Client: Which surface does this nanobody cover on its target, a lipocalin-like domain-containing protein from Flavobacterium?

Target sequence: MKYIFIIPTLIFVVSCKNAEPKIEPKELIGSWKMRDVIDQTGQNATEKTTFYKDSVVVEMFANKKLAQRFSTQYKFDTVKNVIHYEFEKQKLNLKILKLTKSEMEVQSPTEKKPIRLIRAE

Starting nanobody: QVQLVESGGGVVQPGRSLRLSCAASGSSGRILSMGWYRQAPGKQRELVASIIVQNGETNYADSVKGRFTISRDNSKNTMYLQMNSLKPEDTAVYYCYAFVSPSRIPLFRKFTTYWGQGTQVTVSS

Co-folded model of the target and the binder:
């Protein structure tokens, strides 16, 4: 019983056409927040990302206090749905997997799992 | 791994001063903020003061504003808490902490907080 479900799922993944969802740059604008994370010592951490027309601001919070802020320019590749920006001389390429009015899901090449963001405000 | 060592605690009379030090060693990541918590017997640990390394912004508990000053020596990776006009209610174990992010990955998801073992401050007449 257990292995039959794996085969149909793989077929669905392959057969789900390669069409990219259409995302307009204005849909990125605004603030997005990760879920709060409890670190190994019980401290609360979270991250807020704010997109403007040509710049992005990333803010990290520790126990609801601002711990770091950085801002940089970004570019959005509307063909591949990829956000390009640079942090401390490291290039970051975030693939947008899903975007709704309230939710964004992104994949970084350095992470195994997608990151879910909720629109803030 | 980050190790934090507090020093400077002791027993003093009300109205006197103490200076606590917190030396950080073994740092392999970016320290984003540092600070002090305290815990009195039977009480929950409470924030006393914090400092953001990037811009030097400080924050204080209302009960210590105007009496305590947090500062940091960037060259020695050492943080200080100057405690003036000490009161009996300042009696507690004082813990330093450091909030750290990995230095090679700009990100966002892995934070680690390190704590010292604590230093006793006793204010009694």

Consultant: Mostly β-strands, plus neighbouring loops. With each chain numbered sequentially, not by an antibody scheme, CDR1 meets target Met60 and Glu88, CDR2 follows target Lys65 to Arg69, and CDR3 reaches target Met34, Ala45, Glu47 and Phe87. All structures and effects here are computed, and none is confirmed by experiment. Each variant is compared with the reference, the best design up to that point.

Client: What does Arg30→Lys + Leu32→Gly do in the binder's CDR1?

Consultant: It gives a predicted loss. Arg30 forms a salt bridge with target Glu88, and Leu32 rests on target Met60. Lysine keeps the charge with less reach, while glycine removes a hydrophobic side chain and loosens the backbone. The variant cannot be placed reliably, so either could be responsible.

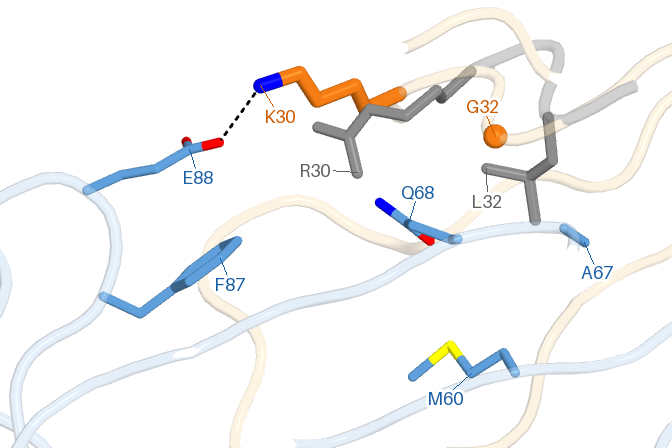
Arg30→Lys + Leu32→Gly near target Met60 and Glu88, with old side chains gray, new ones orange and target residues blue. Only one of the repeated predictions is pictured each time, with dashes for its possible hydrogen bonds; the discussion ignores those that don't recur across predictions.

Client: And Gln54→Leu in CDR2 + Thr112→Val in CDR3?

Consultant: That is a predicted gain, and it becomes the reference. Gln54 hydrogen-bonds to the backbone of target Arg69, whereas leucine lies along target Leu66, Ala67 and Gln68. Binder Glu57 also gains a salt bridge to target Lys65. Thr112 only grazes target Asp39, and valine has no lasting partner. Nonpolar packing along the strand plausibly helps, though neither mutation is tested alone.

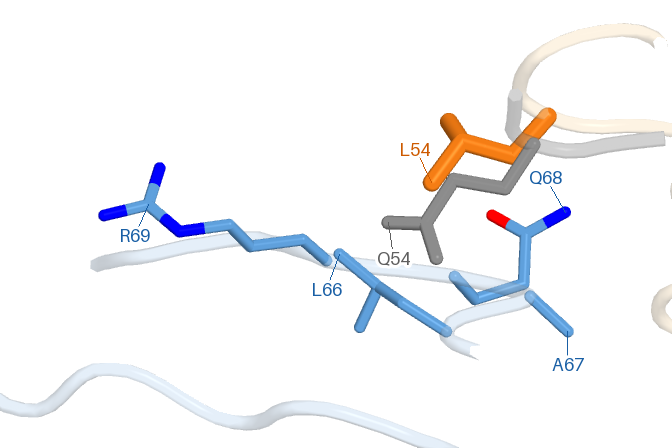
Gln54→Leu beside target Leu66 to Arg69, with the old binder overlaid on the new pose.

Client: How does Ile105→Tyr fare in CDR3?

Consultant: The predicted effect is negative. Isoleucine sits against target Gln90 and Leu92; tyrosine keeps Leu92 but swaps Gln90 for Thr110. Binder Arg109 loses its backbone hydrogen bond to target Glu111, suggesting that the larger ring disturbs this arrangement of the loop.

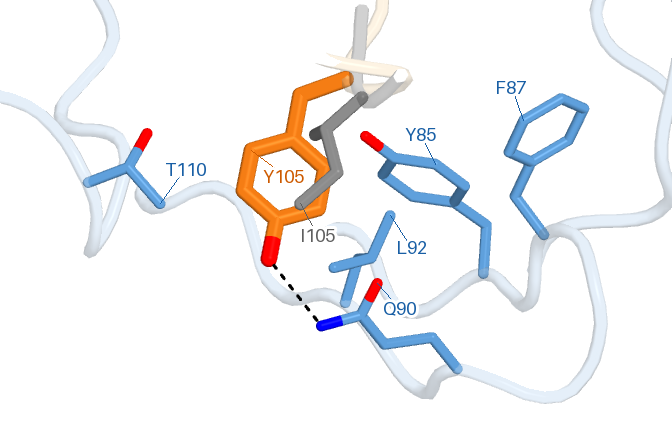
Ile105→Tyr among target Gln90, Leu92 and Thr110.

Client: What about Leu54→Ser + Arg109→Tyr + Thr113→Ile, across CDR2 and CDR3?

Consultant: This is a poorer predicted binder, with no dependable pose. Serine is too small to reproduce leucine's packing, and isoleucine cannot make Thr113's side-chain hydrogen bond to target Asp39. Tyrosine removes a positive charge near target Arg35, but also replaces a side chain lying against target Glu111 and Ile115.

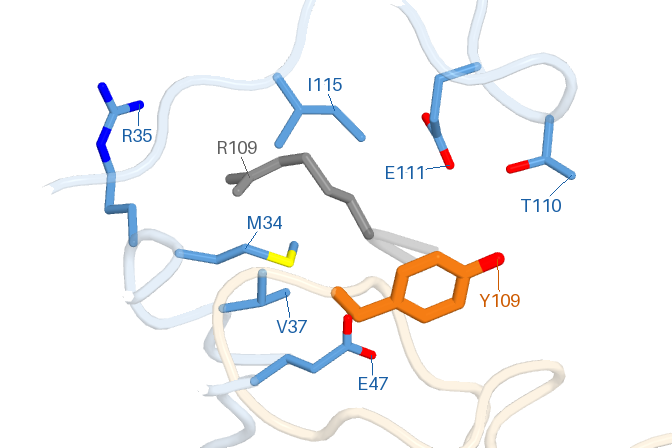
Arg109→Tyr near target Arg35, Glu111 and Ile115, with the variant overlaid on the reference pose.

Client: And Ile52→Phe + Leu54→Val in CDR2 + Arg104→Met in CDR3?

Consultant: A large predicted loss follows, and the binding geometry is unresolved. Ile52 fits against target Lys65 and Ala67, where a ring may be too bulky. Valine has less reach than Leu54 along the same strand, and methionine cannot keep Arg104's salt bridge to target Glu88.

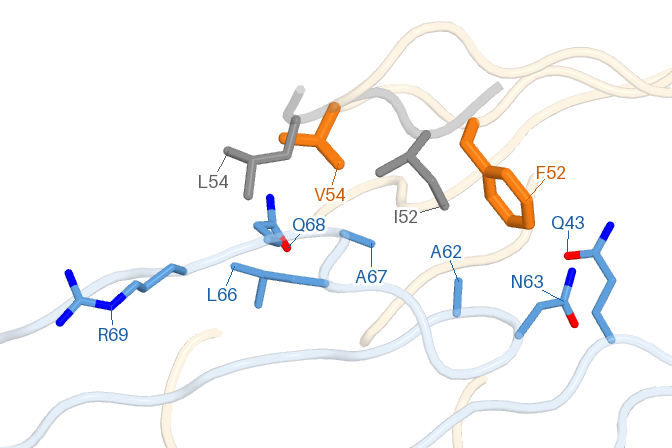
Ile52→Phe + Leu54→Val near target Ala62, Leu66, Ala67 and Gln68.

Client: What happens with Leu32→Asp + Glu57→Thr + Tyr97→Gly, one in each CDR?

Consultant: The set is predicted to be damaging and has no reliable placement. Leu32 nestles among target Met60, Ala62, Ala67 and Gln68, a largely nonpolar spot where burying a charge is probably costly. Threonine forfeits the salt bridge to target Lys65. Tyr97 just brushes target Gln43, though glycine could also weaken the nanobody's fold.

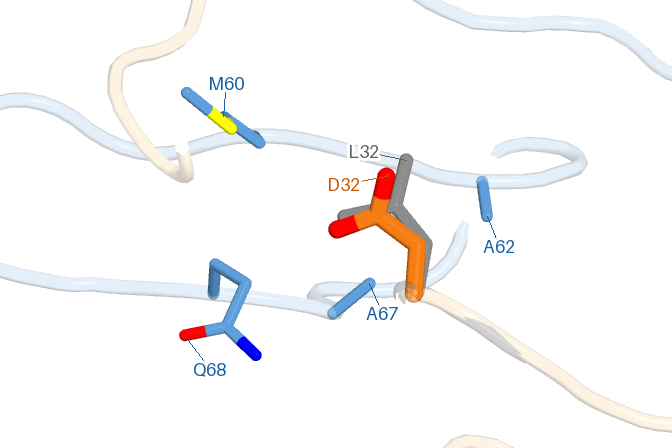
Leu32→Asp near target Met60, Ala62 and Ala67, with the variant overlaid on the reference pose.

Client: Take Ser33→Phe + Ile52→Gln + Leu107→Ile, again spanning the CDRs.

Consultant: The predicted effect is strongly negative, with no trustworthy pose. Phenylalanine adds bulk where Ser33 skims target Ala62, and glutamine makes a packing position polar. Leu107 contacts target Leu94 and Leu117 while its backbone bonds to target Glu47; isoleucine's branching near the backbone might disturb both.

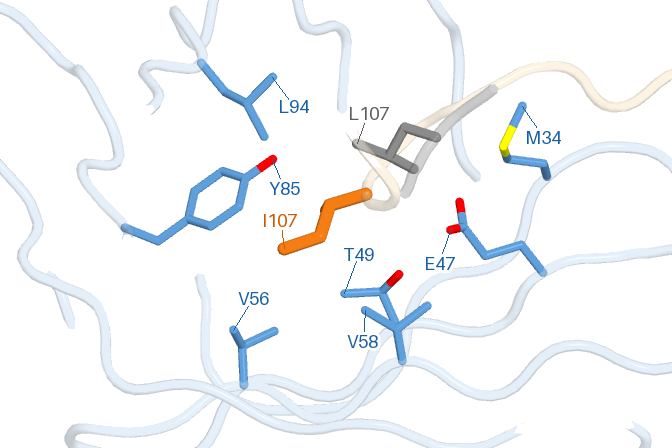
Leu107→Ile near target Glu47, Thr49 and Leu94.

Client: How about Phe99→Tyr + Ile105→Met + Thr113→His, all in CDR3?

Consultant: It is a much poorer predicted binder, and its position is uncertain. Phe99 lies against target Gln43, Asn44, Ala45 and Ala62, perhaps leaving no room for a hydroxyl. Methionine is more flexible than Ile105 beside target Leu92, and histidine may not reproduce Thr113's bond to target Asp39. Their effects cannot be separated.

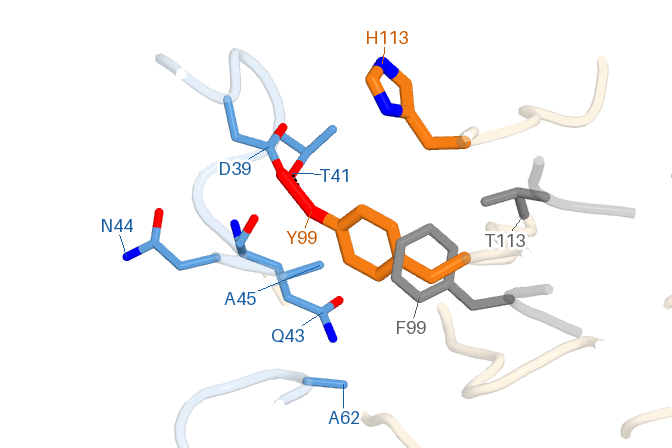
Phe99→Tyr + Thr113→His near target Asp39, Gln43 and Ala45.

Client: What comes of Arg30→Ser in CDR1 + Pro106→Glu in CDR3?

Consultant: The result is a predicted loss. Serine gives up the salt bridge to target Glu88 and scarcely reaches target Gln68. Pro106 occupies a hydrophobic patch of target Val58, Phe70, Tyr85, Phe87 and Leu92. The pose shifts, and glutamate instead hydrogen-bonds to target Ser108 and Thr110. Those bonds apparently fail to offset what the pair removes.

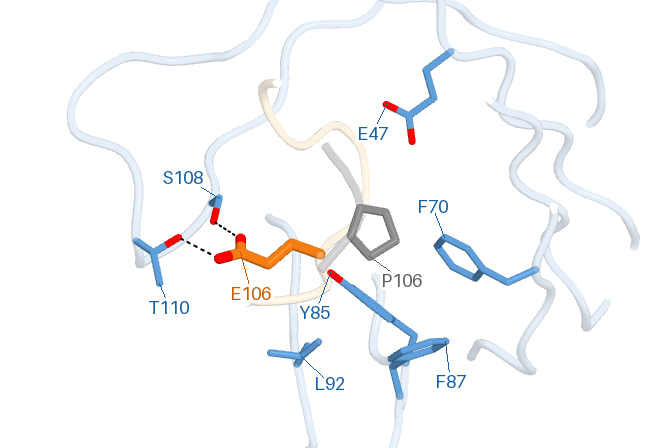
Pro106→Glu near target Tyr85, Phe87, Ser108 and Thr110.

Client: And Leu32→Val in CDR1 + Phe108→Asp + Phe111→Tyr in CDR3?

Consultant: Together they are predicted to be severely damaging, and no convincing complex emerges. Valine shortens the side chain against target Met60, aspartate replaces a ring touching target Thr110, and tyrosine brings a hydroxyl toward target Val37 and Ala45. Each could erode nonpolar packing.

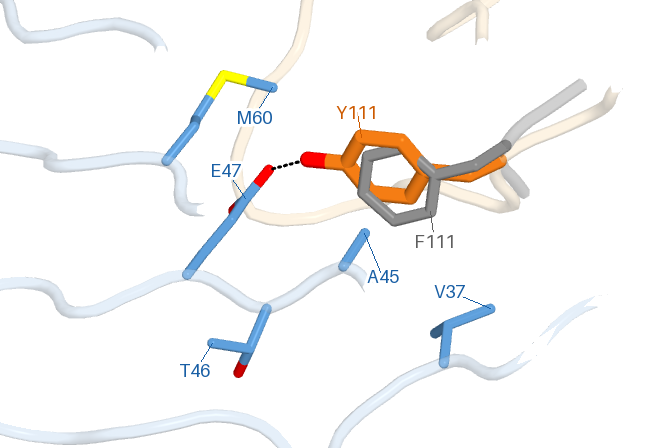
Phe111→Tyr near target Val37, Ala45 and Met60.

Client: What does Pro106→Asp do alone?

Consultant: It brings a predicted loss. Proline's ring restrains the loop and fills the hydrophobic patch around target Phe70 and Phe87. Aspartate is short and charged, so it probably suits that patch poorly, though the pose is too uncertain to show where it goes.

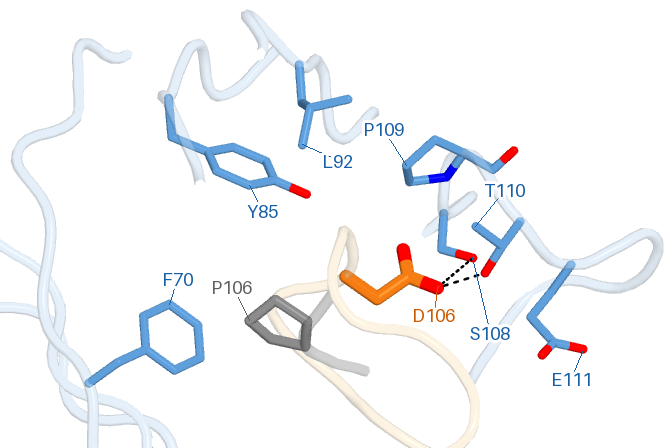
Pro106→Asp near target Phe70, Tyr85 and Leu92.

Client: And Arg109→Phe alone?

Consultant: Its predicted effect is negative. The ring meets target Met34 and Glu47, replacing arginine's contacts with target Glu111 and Ile115, including the backbone hydrogen bond. Binder Ile105 also leaves target Gln90. Removing the like charge near target Arg35 is apparently not enough.

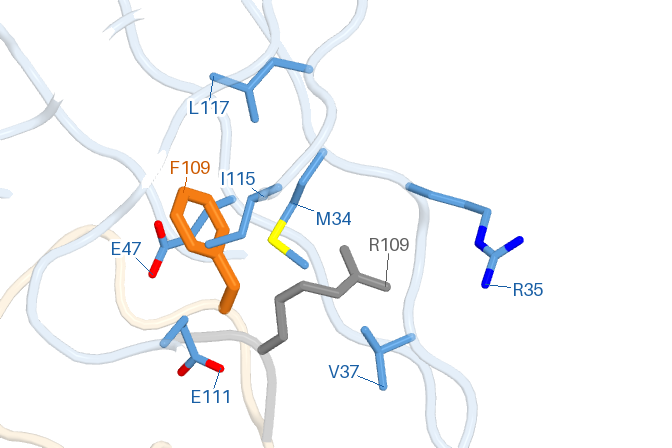
Arg109→Phe among target Met34, Arg35, Glu47 and Glu111.

Client: What about Ile105→Tyr + Pro106→Glu + Arg109→Asn within CDR3?

Consultant: This gives a large predicted gain and becomes the reference. In a shifted pose, Tyr105 lies against target Phe87, Glu88 and Gln90, and Glu106 leaves proline's hydrophobic patch to hydrogen-bond with target Thr110. Asn109 trades target Glu111 for Glu47, bonding through both backbone and side chain, and touches target Met60. Binder Tyr37 and Tyr97 gain hydrogen bonds to target Thr41 and Gln43, respectively, while Arg30 loses its salt bridge. Tyr105 and Glu106 each appear in earlier losses, so the benefit probably depends on context; Asn109 is never tested alone.

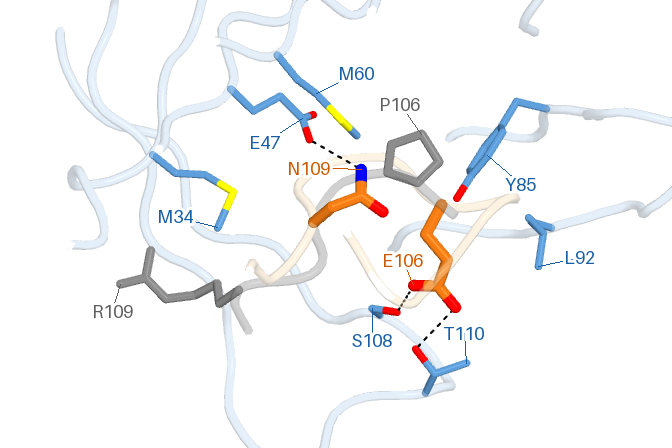
Pro106→Glu + Arg109→Asn near target Glu47, Met60 and Thr110.

Client: How does Arg30→His fare in CDR1?

Consultant: It is a poorer predicted binder. Histidine keeps arginine's contacts with target Gln68 and Phe70, adding Met60 and a hydrogen bond to Gln68. However, binder Ile31 loses its backbone bond to Gln68, and Leu32 loses target Ala62 and Gln68. The neighbours' losses seem to outweigh the local additions.

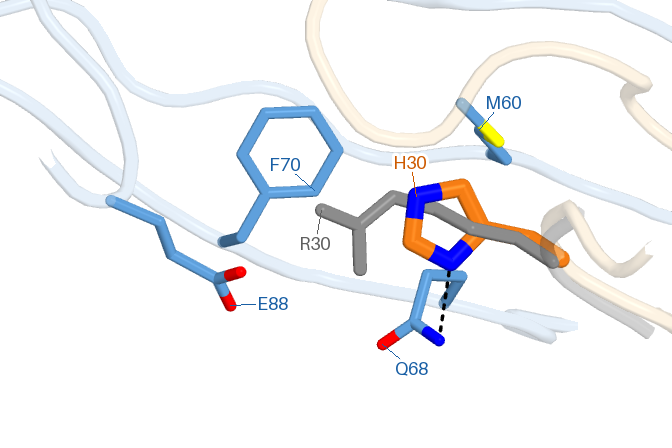
Arg30→His beside target Met60, Gln68 and Phe70.

Client: And Val53→Thr in CDR2 + Glu106→Ser in CDR3?

Consultant: The predicted loss is large. Neither residue at 53 holds a persistent target contact. Serine bonds to target Ser108 but lacks glutamate's hold on Thr110, and the bonds from binder Tyr37 and Tyr97 disappear. Glutamate's reach may anchor this pose, although an indirect effect of Thr53 remains possible.

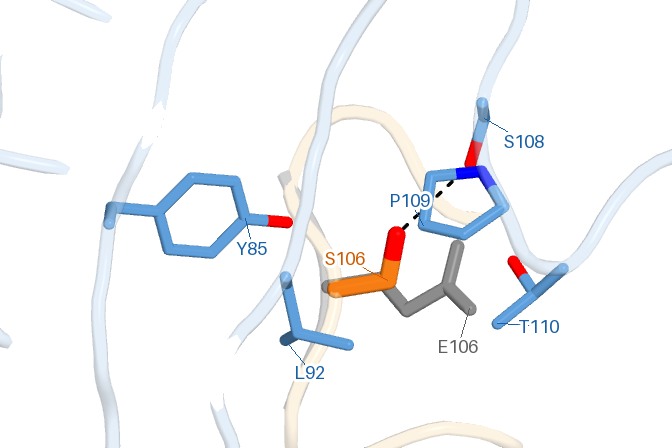
Glu106→Ser near target Ser108 and Thr110.

Client: What does Phe99→Leu do in CDR3?

Consultant: It is predicted to be advantageous and becomes the reference. Leucine keeps target Gln43 and Ala45, exchanging Asn44 and Ala62 for Thr41. Binder Tyr37 moves its hydrogen bond to target Gln43, and Tyr105 gains a backbone bond to target Tyr85. A smaller hydrophobic side chain may let the loop settle better.

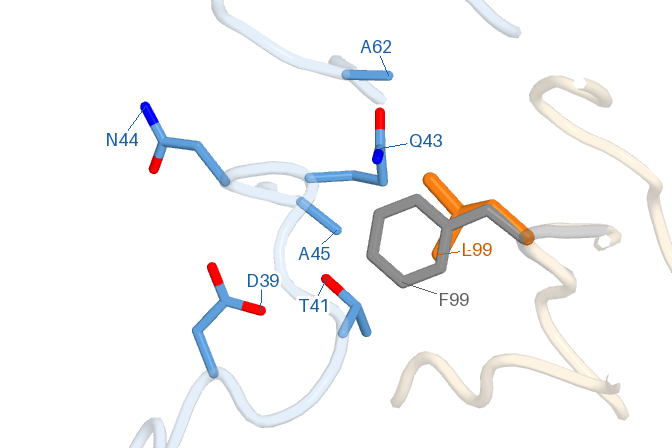
Phe99→Leu among target Thr41, Gln43 and Ala45.

Client: And Ser33→Asn in CDR1 + Leu107→Ser + Thr113→Val in CDR3?

Consultant: The predicted effect is sharply negative, and the pose shifts. Leu107 fits among target Phe51, Val56, Tyr85 and Phe87, with a backbone bond to target Thr49; serine instead bonds to target Glu111. Valine touches target Asp39 but loses Thr113's bond to the backbone of target Thr41. Asn33, like serine, makes only glancing contact. Vacating the hydrophobic cluster is a likely cause, though it is not isolated.

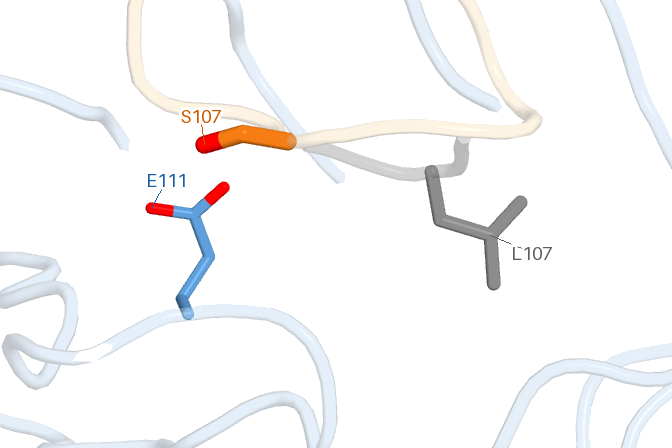
Leu107→Ser near target Glu111, with the old binder overlaid on the new pose.

Client: Which design is best overall?

Consultant: The one carrying Gln54→Leu + Phe99→Leu + Ile105→Tyr + Pro106→Glu + Arg109→Asn + Thr112→Val. It is a far better predicted binder than the start, with a confidently modelled interface.

Final sequence: QVQLVESGGGVVQPGRSLRLSCAASGSSGRILSMGWYRQAPGKQRELVASIIVLNGETNYADSVKGRFTISRDNSKNTMYLQMNSLKPEDTAVYYCYALVSPSRYELFNKFVTYWGQGTQVTVSS

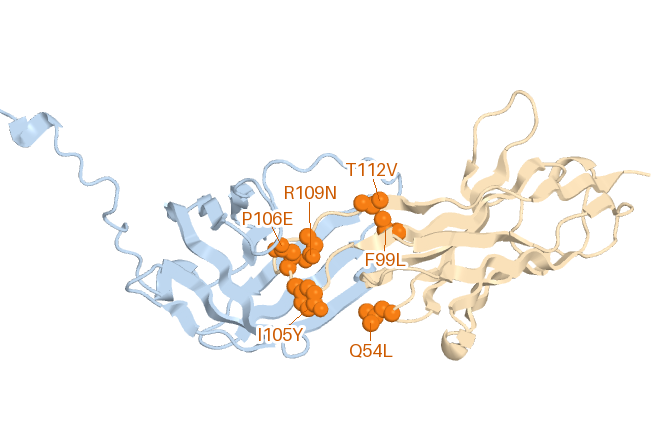
The final complex, with the target pale blue, the binder pale orange and side chains that differ from the start as orange spheres.

Client: What does this target want from a binder?

Consultant: The predictions favor a CDR3 that combines hydrophobic packing with polar anchors. Binder Leu107 and Phe108 cover the patch around target Phe51, and Phe111 lies against target Ala45 and Met60. Glu106 reaches target Ser108 and Thr110, and Asn109 bonds to target Glu47, both favored in combination with Tyr105. Leucine suits position 99 better than phenylalanine, and Thr113 supplies a hydroxyl to target Thr41.

Along the target strand from Lys65 to Gln68, they favor aliphatic side chains at binder positions 32, 52 and 54, with arginine at 30. Binder Glu57 and Arg104 pair with target Lys65 and Glu88, respectively.

They disfavor histidine at 30 and, in the earlier pose, aspartate at 106 or phenylalanine at 109. Shrinking or adding polarity to the hydrophobic anchors also looks unfavorable, although that evidence comes from combined mutations.